Student: The target is a bacterial redox protein.

Target sequence: MYELIGYEKFRNTPSVRFFDVTIATSNIRDLVFHEGPAVSPNNDEDGNWQFYLHPNQEDNLLALTGGRTFFLVNFAWEQPFHVVRLEAGKEILRLPPGTFHRSVSDPDGSLVLNQGVRTERGNIASEFRVYNSGTIPRLQRLLAQVQQPEETAPAIAPRAEVTELHSHTQYFAA

Starting minibinder: SREEEREAFLDIIGRFLKSQEKKGRVEKAVEAVAAFALLSGFSREQAREAIAAAERFERGEASADETKEELRRIFRR

Co-folded model of the target and the binder:
């Protein structure tokens, strides 16, 4: 199951902020900046939702600024579909391996740190695959039931002035 | 290399700082810089210096570009 891990007690004073929000087991990290509203991953050209899924990576997502709305699917869960808010100053969002996830950044954007825990390092390409709901019948049926078409079209840009270079490299691989 | 990865991460922080400067929203830089220091494995002293640089940015005492360059200097030590 996904988890929301509170950390409000770690915000001390404006002048000295040491975030004790470190996931000690994390062995891969990335940082993604969206300057404005952004859908990640993008829809396909027909408007189908797409998702990331990490077969061998746990995500631990921390909004440093702004926020995102996450759309989560995991068929191992009693309720497979969830809509979860990630907001700076509130919680870390933990996603177990094998969780489909899609996010929409708030209109003012977001800066999100992922403290990933990757258990298998030799099959990195599988951790970056984008899954199209239009080609996965079980996912397509589930999304049709929840009636969550892409309704944020006026504010959604394909990119928010951020490359994914940092989100897919191991530049903090400890 | 680790240095190349550090520069790429610093570039993301720099883009964030420029965005905040453009929007007139210079707050929250301390949290982003603190996370960058944690991600980079820098000493407690380097992290403290980086946070102070971010505080100056938040107060409007340094530009986004000046802050990015100060962060680069701190993290190269």
């Amino acid at each position: 199951m996904y988890e929301l891990i509170g950390y409000e007690k770690f915000r001390n004073t404006p002048s000295v902020r040491f975030f004790d929000v470190t996931i000690a087991t994390s062995n891969i990290r990335d940082l993604v900046f969206h300057e404005g509203p952004a859908v990640s991953p993008n829809n396909d050209e027909d408007g189908n939702w797409q998702f990331y899924l990490h077969p061998n990576q746990e995500d631990n997502l921390l909004a440093l600024t702004g926020g995102r709305t996450f759309f989560l699917v995991n068929f191992a869960w009693e309720q497979p579909f969830h809509v979860v808010r990630l907001e700076a100053g509130k919680e870390i969002l933990r996603l177990p391996p094998g969780t489909f996830h899609r996010s929409v950044s708030d209109p003012d954007g977001s800066l999100v740190l992922n403290q990933g825990v990757r258990t298998e390092r030799g099959n990195i390409a599988s951790e970056f695959r984008v899954y199209n709901s239009g080609t996965i019948p079980r996912l397509q049926r589930l999304l049709a039931q929840v009636q969550q078409p892409e309704e944020t079209a006026p504010a959604i840009a394909p990119r928010a002035e951020v490359t994914e270079l940092h989100s897919h490299t191991q530049y903090f691989a400890a | 290399s680790r240095e190349e990865e550090r520069e790429a991460f610093l570039d993301i922080i720099g883009r964030f700082l420029k965005s905040q400067e453009k929007k007139g929203r210079v707050e929250k830089a301390v949290e982003a810089v603190a996370a960058f220091a944690l991600l980079s494995g820098f000493s407690r002293e380097q992290a403290r210096e980086a946070i102070a640089a971010a505080e100056r940015f938040e107060r409007g005492e340094a530009s986004a570009d000046e802050t990015k360059e100060e962060l680069r200097r701190i993290f190269r030590r």

Every structure and binding outcome here is a computed prediction, not a measurement.

The first mutant has I12→N and L39→F, where binder I12 touches target L31 and binder L39 touches target L113. Does it at least match the start, our baseline?

Tutor: No, it is predicted to fall short. N12 hydrogen-bonds to the backbone of target L31 and F33, and F39 meets target T22 and R29. But the binder shifts and loses its contacts with target E35, which may outweigh those gains.

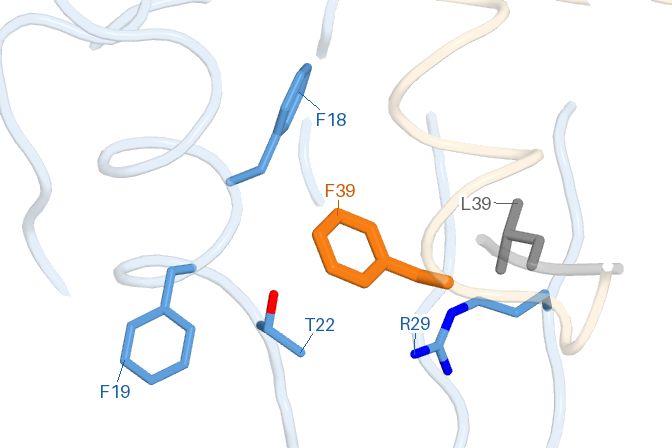
L39→F near target F18, T22 and R29, with the old side chain gray, the new one orange and target residues blue. These views use one predicted model apiece and draw its polar contacts as dashes; the description keeps to bonds found in a majority of the models.

Student: Could A35→L with E58→A give a tighter hold? A35 rests on target L64, while E58 has no steady partner.

Tutor: Yes, a tighter predicted hold, making this the baseline. L35 still meets target L64, and A58 stays clear. Leucine may fill that hydrophobic patch better, though neither change is tested alone.

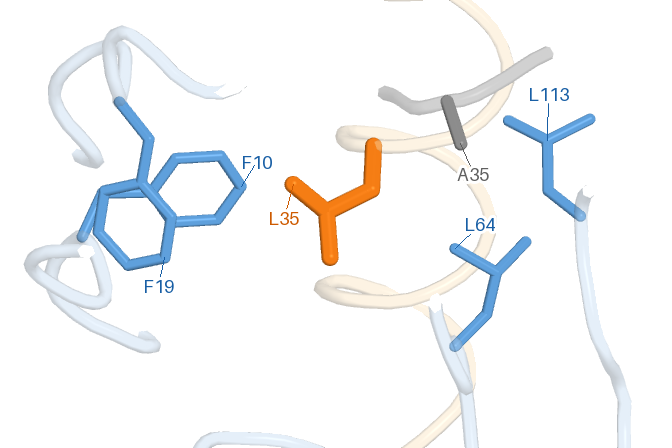
A35→L near target F10, F19, L64 and L113.

Student: Is I12→S with S40→E a help, a hindrance or neither? I12 lies against target L31, and S40 grazes target R29 and L113.

Tutor: A large predicted hindrance. No reliable binding pose emerges, so there are no contacts to explain it.

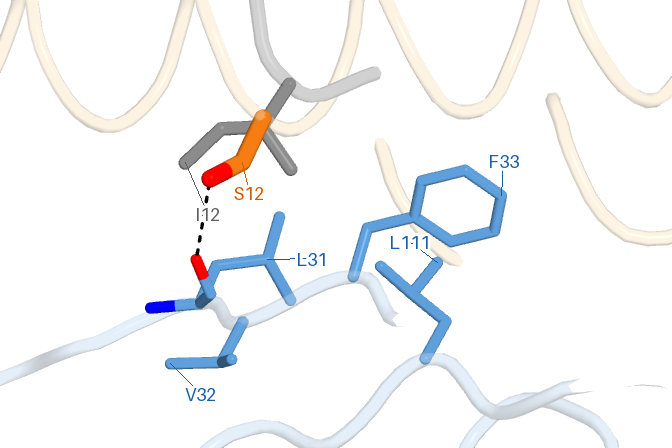
I12→S near target L31, V32, F33 and L111.

Student: Binder F9 leans on target R29 and L31. Suppose I claim F9→H improves on the baseline. Do you agree?

Tutor: I agree: it is predicted to bind better and becomes the baseline. H9 hydrogen-bonds to the backbone of target R29 and touches target S167, suggesting that a small, polar ring suits this spot.

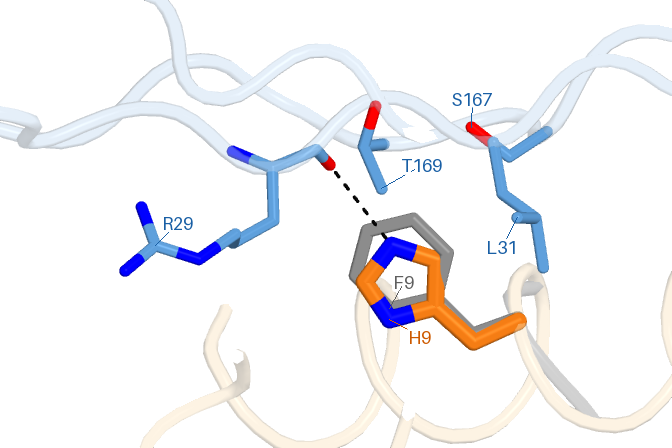
F9→H near target R29, L31 and S167.

Student: Would F16→M with S40→W hold more firmly? F16 sits against target F33, T65 and L111, and S40 skims target R29 and L113.

Tutor: No, far less firmly in the prediction. M16 loses target T65, W40 hardly reaches target R29, and the pose shifts, with binder F36 leaving target L31. Losing the ring at 16 or adding bulk at 40 could be responsible.

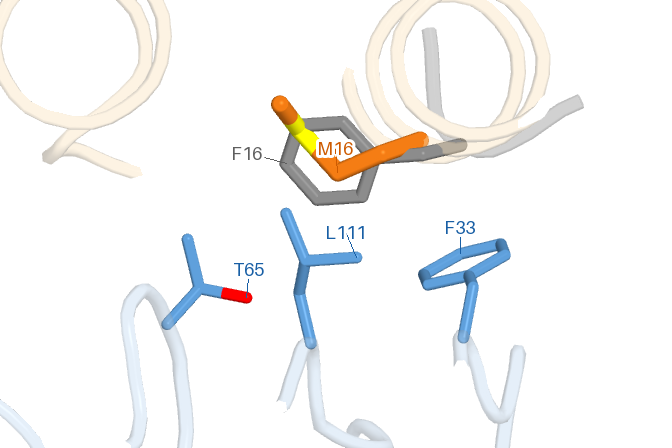
F16→M near target F33, T65 and L111.

Student: Could S19→N with F36→M cost some grip? S19 contacts target F33 and E35, and F36 contacts target L31.

Tutor: Yes, the modelled grip loosens greatly. N19 keeps only target F33, and M36 just brushes target L31 and L64. Thinner packing at either site may be the cause.

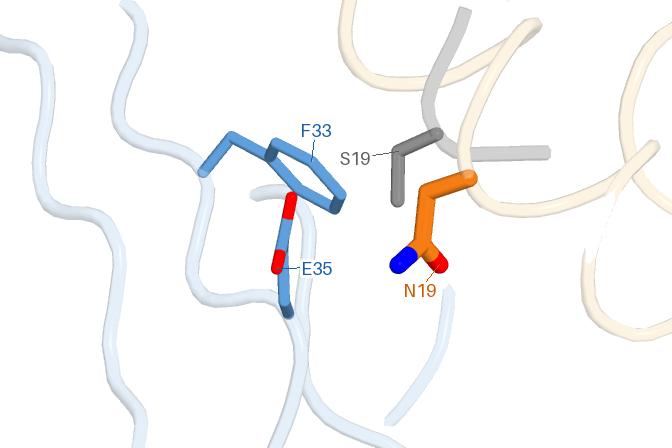
S19→N near target F33 and E35.

Student: Does K23→R with F36→K at least equal the baseline? K23 hydrogen-bonds to the backbone of target E35, and F36 rests on target L31.

Tutor: No, it is predicted to fall far short. R23 keeps the hydrogen bond, but K36 scarcely meets target L31 and L64. A charge beside those leucines is the likelier culprit, though it isn't isolated.

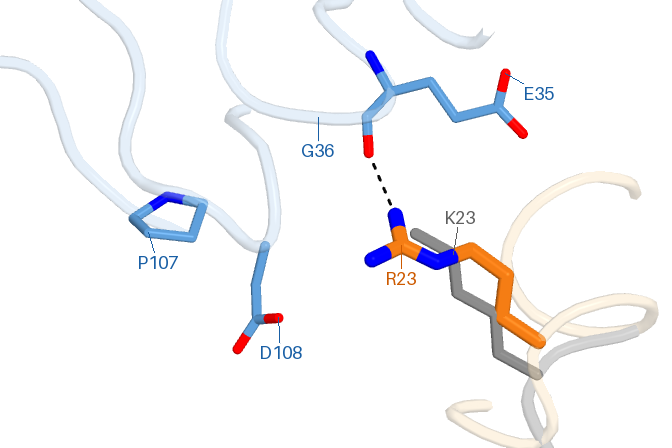
K23→R near target E35, P107 and D108.

Student: Binder E31 lies against target K9 and forms a salt bridge with it. Could E31→D tighten the hold?

Tutor: No, the predicted hold stays similar, so E31 remains. The shorter aspartate loses the packing but keeps the salt bridge, which may be enough.

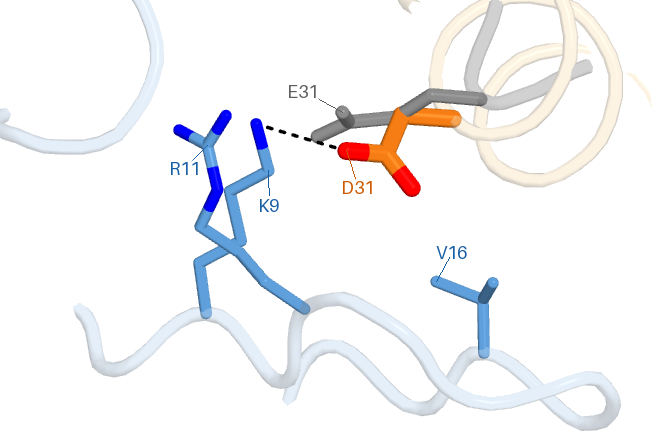
E31→D near target K9, R11 and V16.

Student: What is your verdict on H9→Y with S40→L? H9 bonds to target R29's backbone and touches target S167, while S40 grazes target R29 and L113.

Tutor: A major hindrance to predicted binding. Y9 keeps the bond but now lies on target L31 and L165, and L40 presses against target R29. Either side chain may be too large, but the contacts don't settle it.

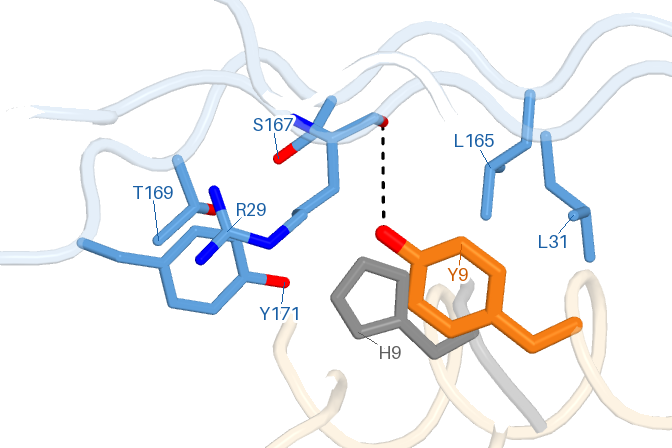
H9→Y near target R29, L31, L165 and S167.

Student: Binder F16 nestles against target F33, T65 and L111. Would you agree that F16→Y makes a better binder?

Tutor: I disagree; it is expected to bind worse. Y16 keeps the same partners, so they don't explain the drop. Perhaps the hydroxyl is poorly accommodated in this largely nonpolar patch.

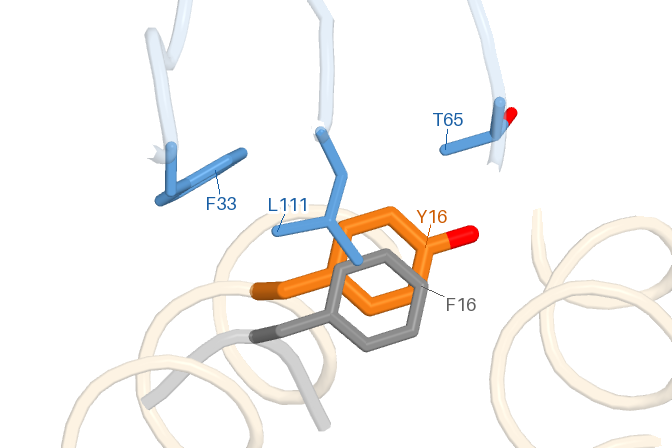
F16→Y near target F33, T65 and L111.

Student: Would S40→E alone hold more firmly, given how lightly serine touches target R29 and L113?

Tutor: No, the prediction is far less firmly, even though E40 forms a salt bridge with target R29. Every mutant enlarging this serine so far fares much worse, which suggests there is little room.

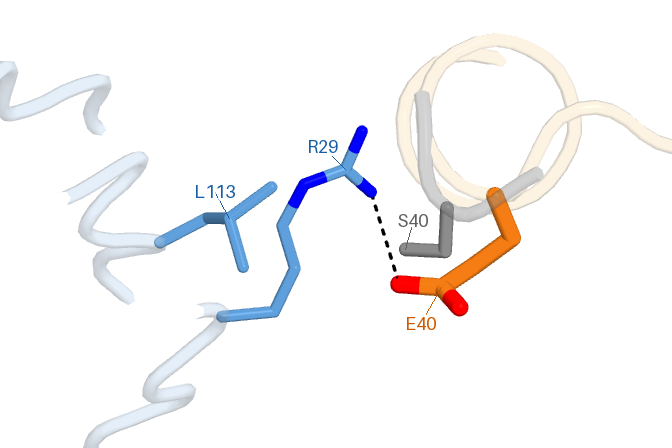
S40→E near target R29 and L113.

Student: Could A34→G with L39→A weaken the grip? A34 has no steady contact, but L39 touches target V21, T22 and L113, and its backbone hydrogen-bonds to target R29.

Tutor: No, the predicted grip tightens, and this becomes the baseline. A39 only skims the target, but the pose shifts: binder F36 gains target L64, and binder L38's backbone bonds to target T22. Less bulk may let the second helix settle better, though either change could contribute.

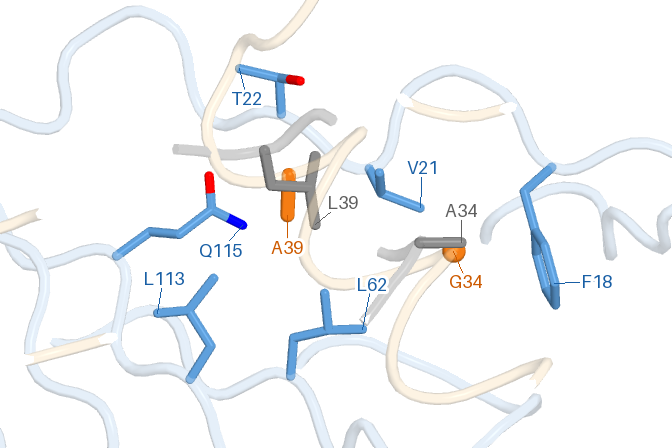
L39→A and A34→G with target V21, T22, L62 and L113.

Student: Does F16→W with E31→D measure up to that baseline? F16 contacts target F33, T65 and L111, while E31 now only grazes target K9.

Tutor: Yes, it is predicted to match it, and the baseline stays. W16 keeps those partners, and D31 forms a salt bridge with target K9. The patch apparently tolerates a larger ring, at least in this pairing.

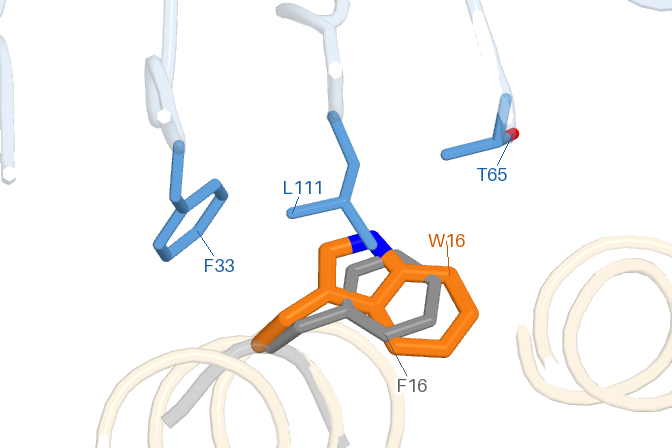
F16→W near target F33, T65 and L111.

Student: Could R15→I with I51→S strengthen the hold? R15 brushes target F33, and I51 makes no lasting target contact.

Tutor: No, the computed hold is similar, so neither is kept. I15 lies on target F33 and L165, and S51 just reaches target V16. These contacts may be peripheral, or the changes may offset each other.

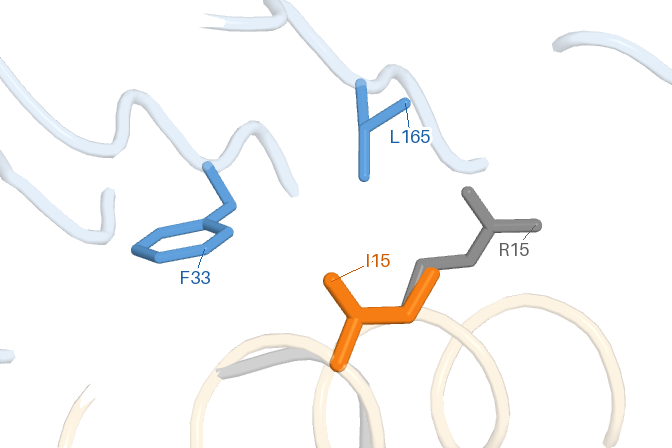
R15→I near target F33 and L165.

Student: Binder F36 now sits on target L31 and L64. Does F36→I help, hinder or do neither?

Tutor: It hinders predicted binding. I36 touches both leucines, but binder A32 loses target L64 and binder L38 loses its bond to target T22. The branched side chain may seat the helix less well than a ring.

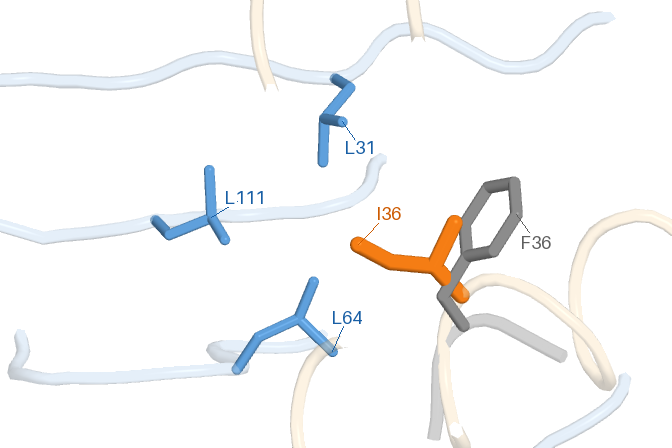
F36→I near target L31, L64 and L111.

Student: Take E31→D with F36→Y, where E31 skims target K9 and F36 covers target L31 and L64. I claim it binds better. Agree?

Tutor: I disagree; it is predicted to be about equal, so the baseline stands. Y36 keeps both leucines, and D31 forms salt bridges with target K9 and R11. Retaining a ring probably preserves the fit.

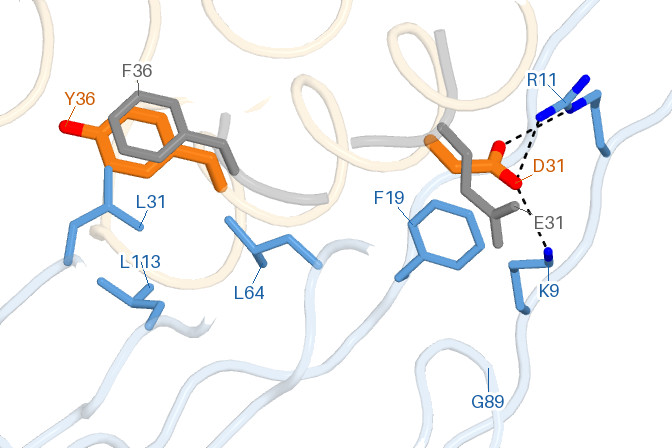
E31→D and F36→Y near target K9, R11, L31 and L64.

Student: Could I12→V with L38→R loosen the grip? I12 touches target L31, while L38 touches target F18 and bonds through its backbone to target T22.

Tutor: No, the modelled grip stays as before, and neither change is kept. V12 contacts target L31, L165 and S167. R38 loses target F18 but keeps the backbone bond, so that side chain may matter little.

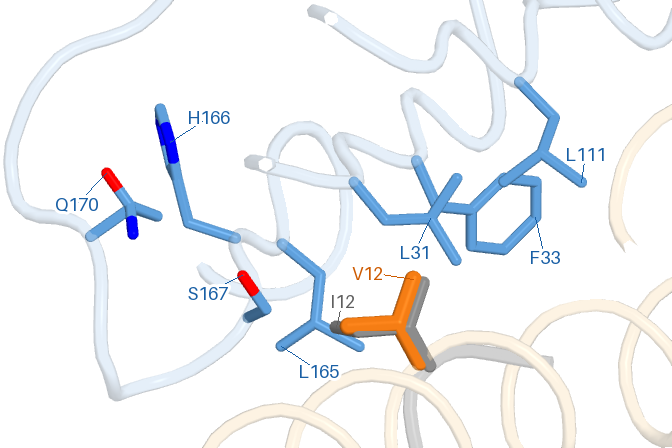
I12→V near target L31, L165 and S167.

Student: Which design is best overall?

Tutor: The one carrying F9→H, A34→G, A35→L, L39→A and E58→A. It is predicted to bind far better than the start, with a confidently modelled interface.

Final sequence: SREEEREAHLDIIGRFLKSQEKKGRVEKAVEAVGLFALASGFSREQAREAIAAAERFARGEASADETKEELRRIFRR

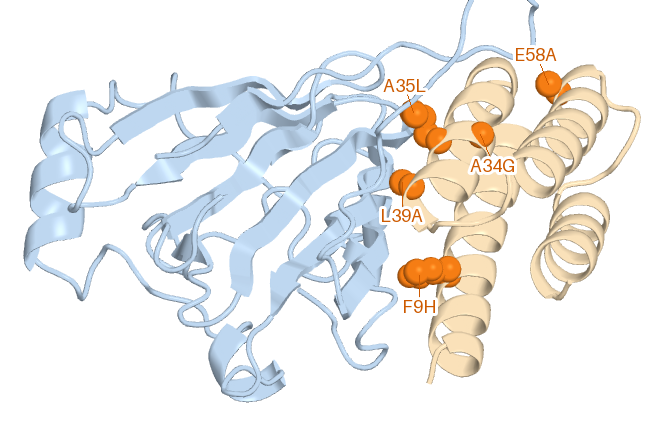
The final complex, with the target pale blue, the binder pale orange and side chains that differ from the start as orange spheres.

Student: So what does this target want from a binder?

Tutor: The predictions favor a hydrophobic center built from two helices. On the first, binder I12 and I13 cover target L31, and F16 meets target F33, T65 and L111. On the second, binder A32, L35 and F36 gather around target L64. Phenylalanine suits 16 and 36, with tryptophan at 16 or tyrosine at 36 tolerated alongside E31→D.

Around that center they favor polar contacts, most clearly binder H9 bonding to target R29's backbone. The best design also pairs binder E5 with target R29, binder K23 with target E35's backbone, and binder R25 with target D108. Either acidic residue serves at binder position 31.

They also favor small residues at binder positions 39 and 40, although A39 appears only together with G34. They disfavor tyrosine at 16, isoleucine at 36 and glutamate at 40, despite its salt bridge. Less certainly, the paired changes argue against polar residues at 12, losing the ring at 16, methionine or lysine at 36, and any bulky side chain at 40.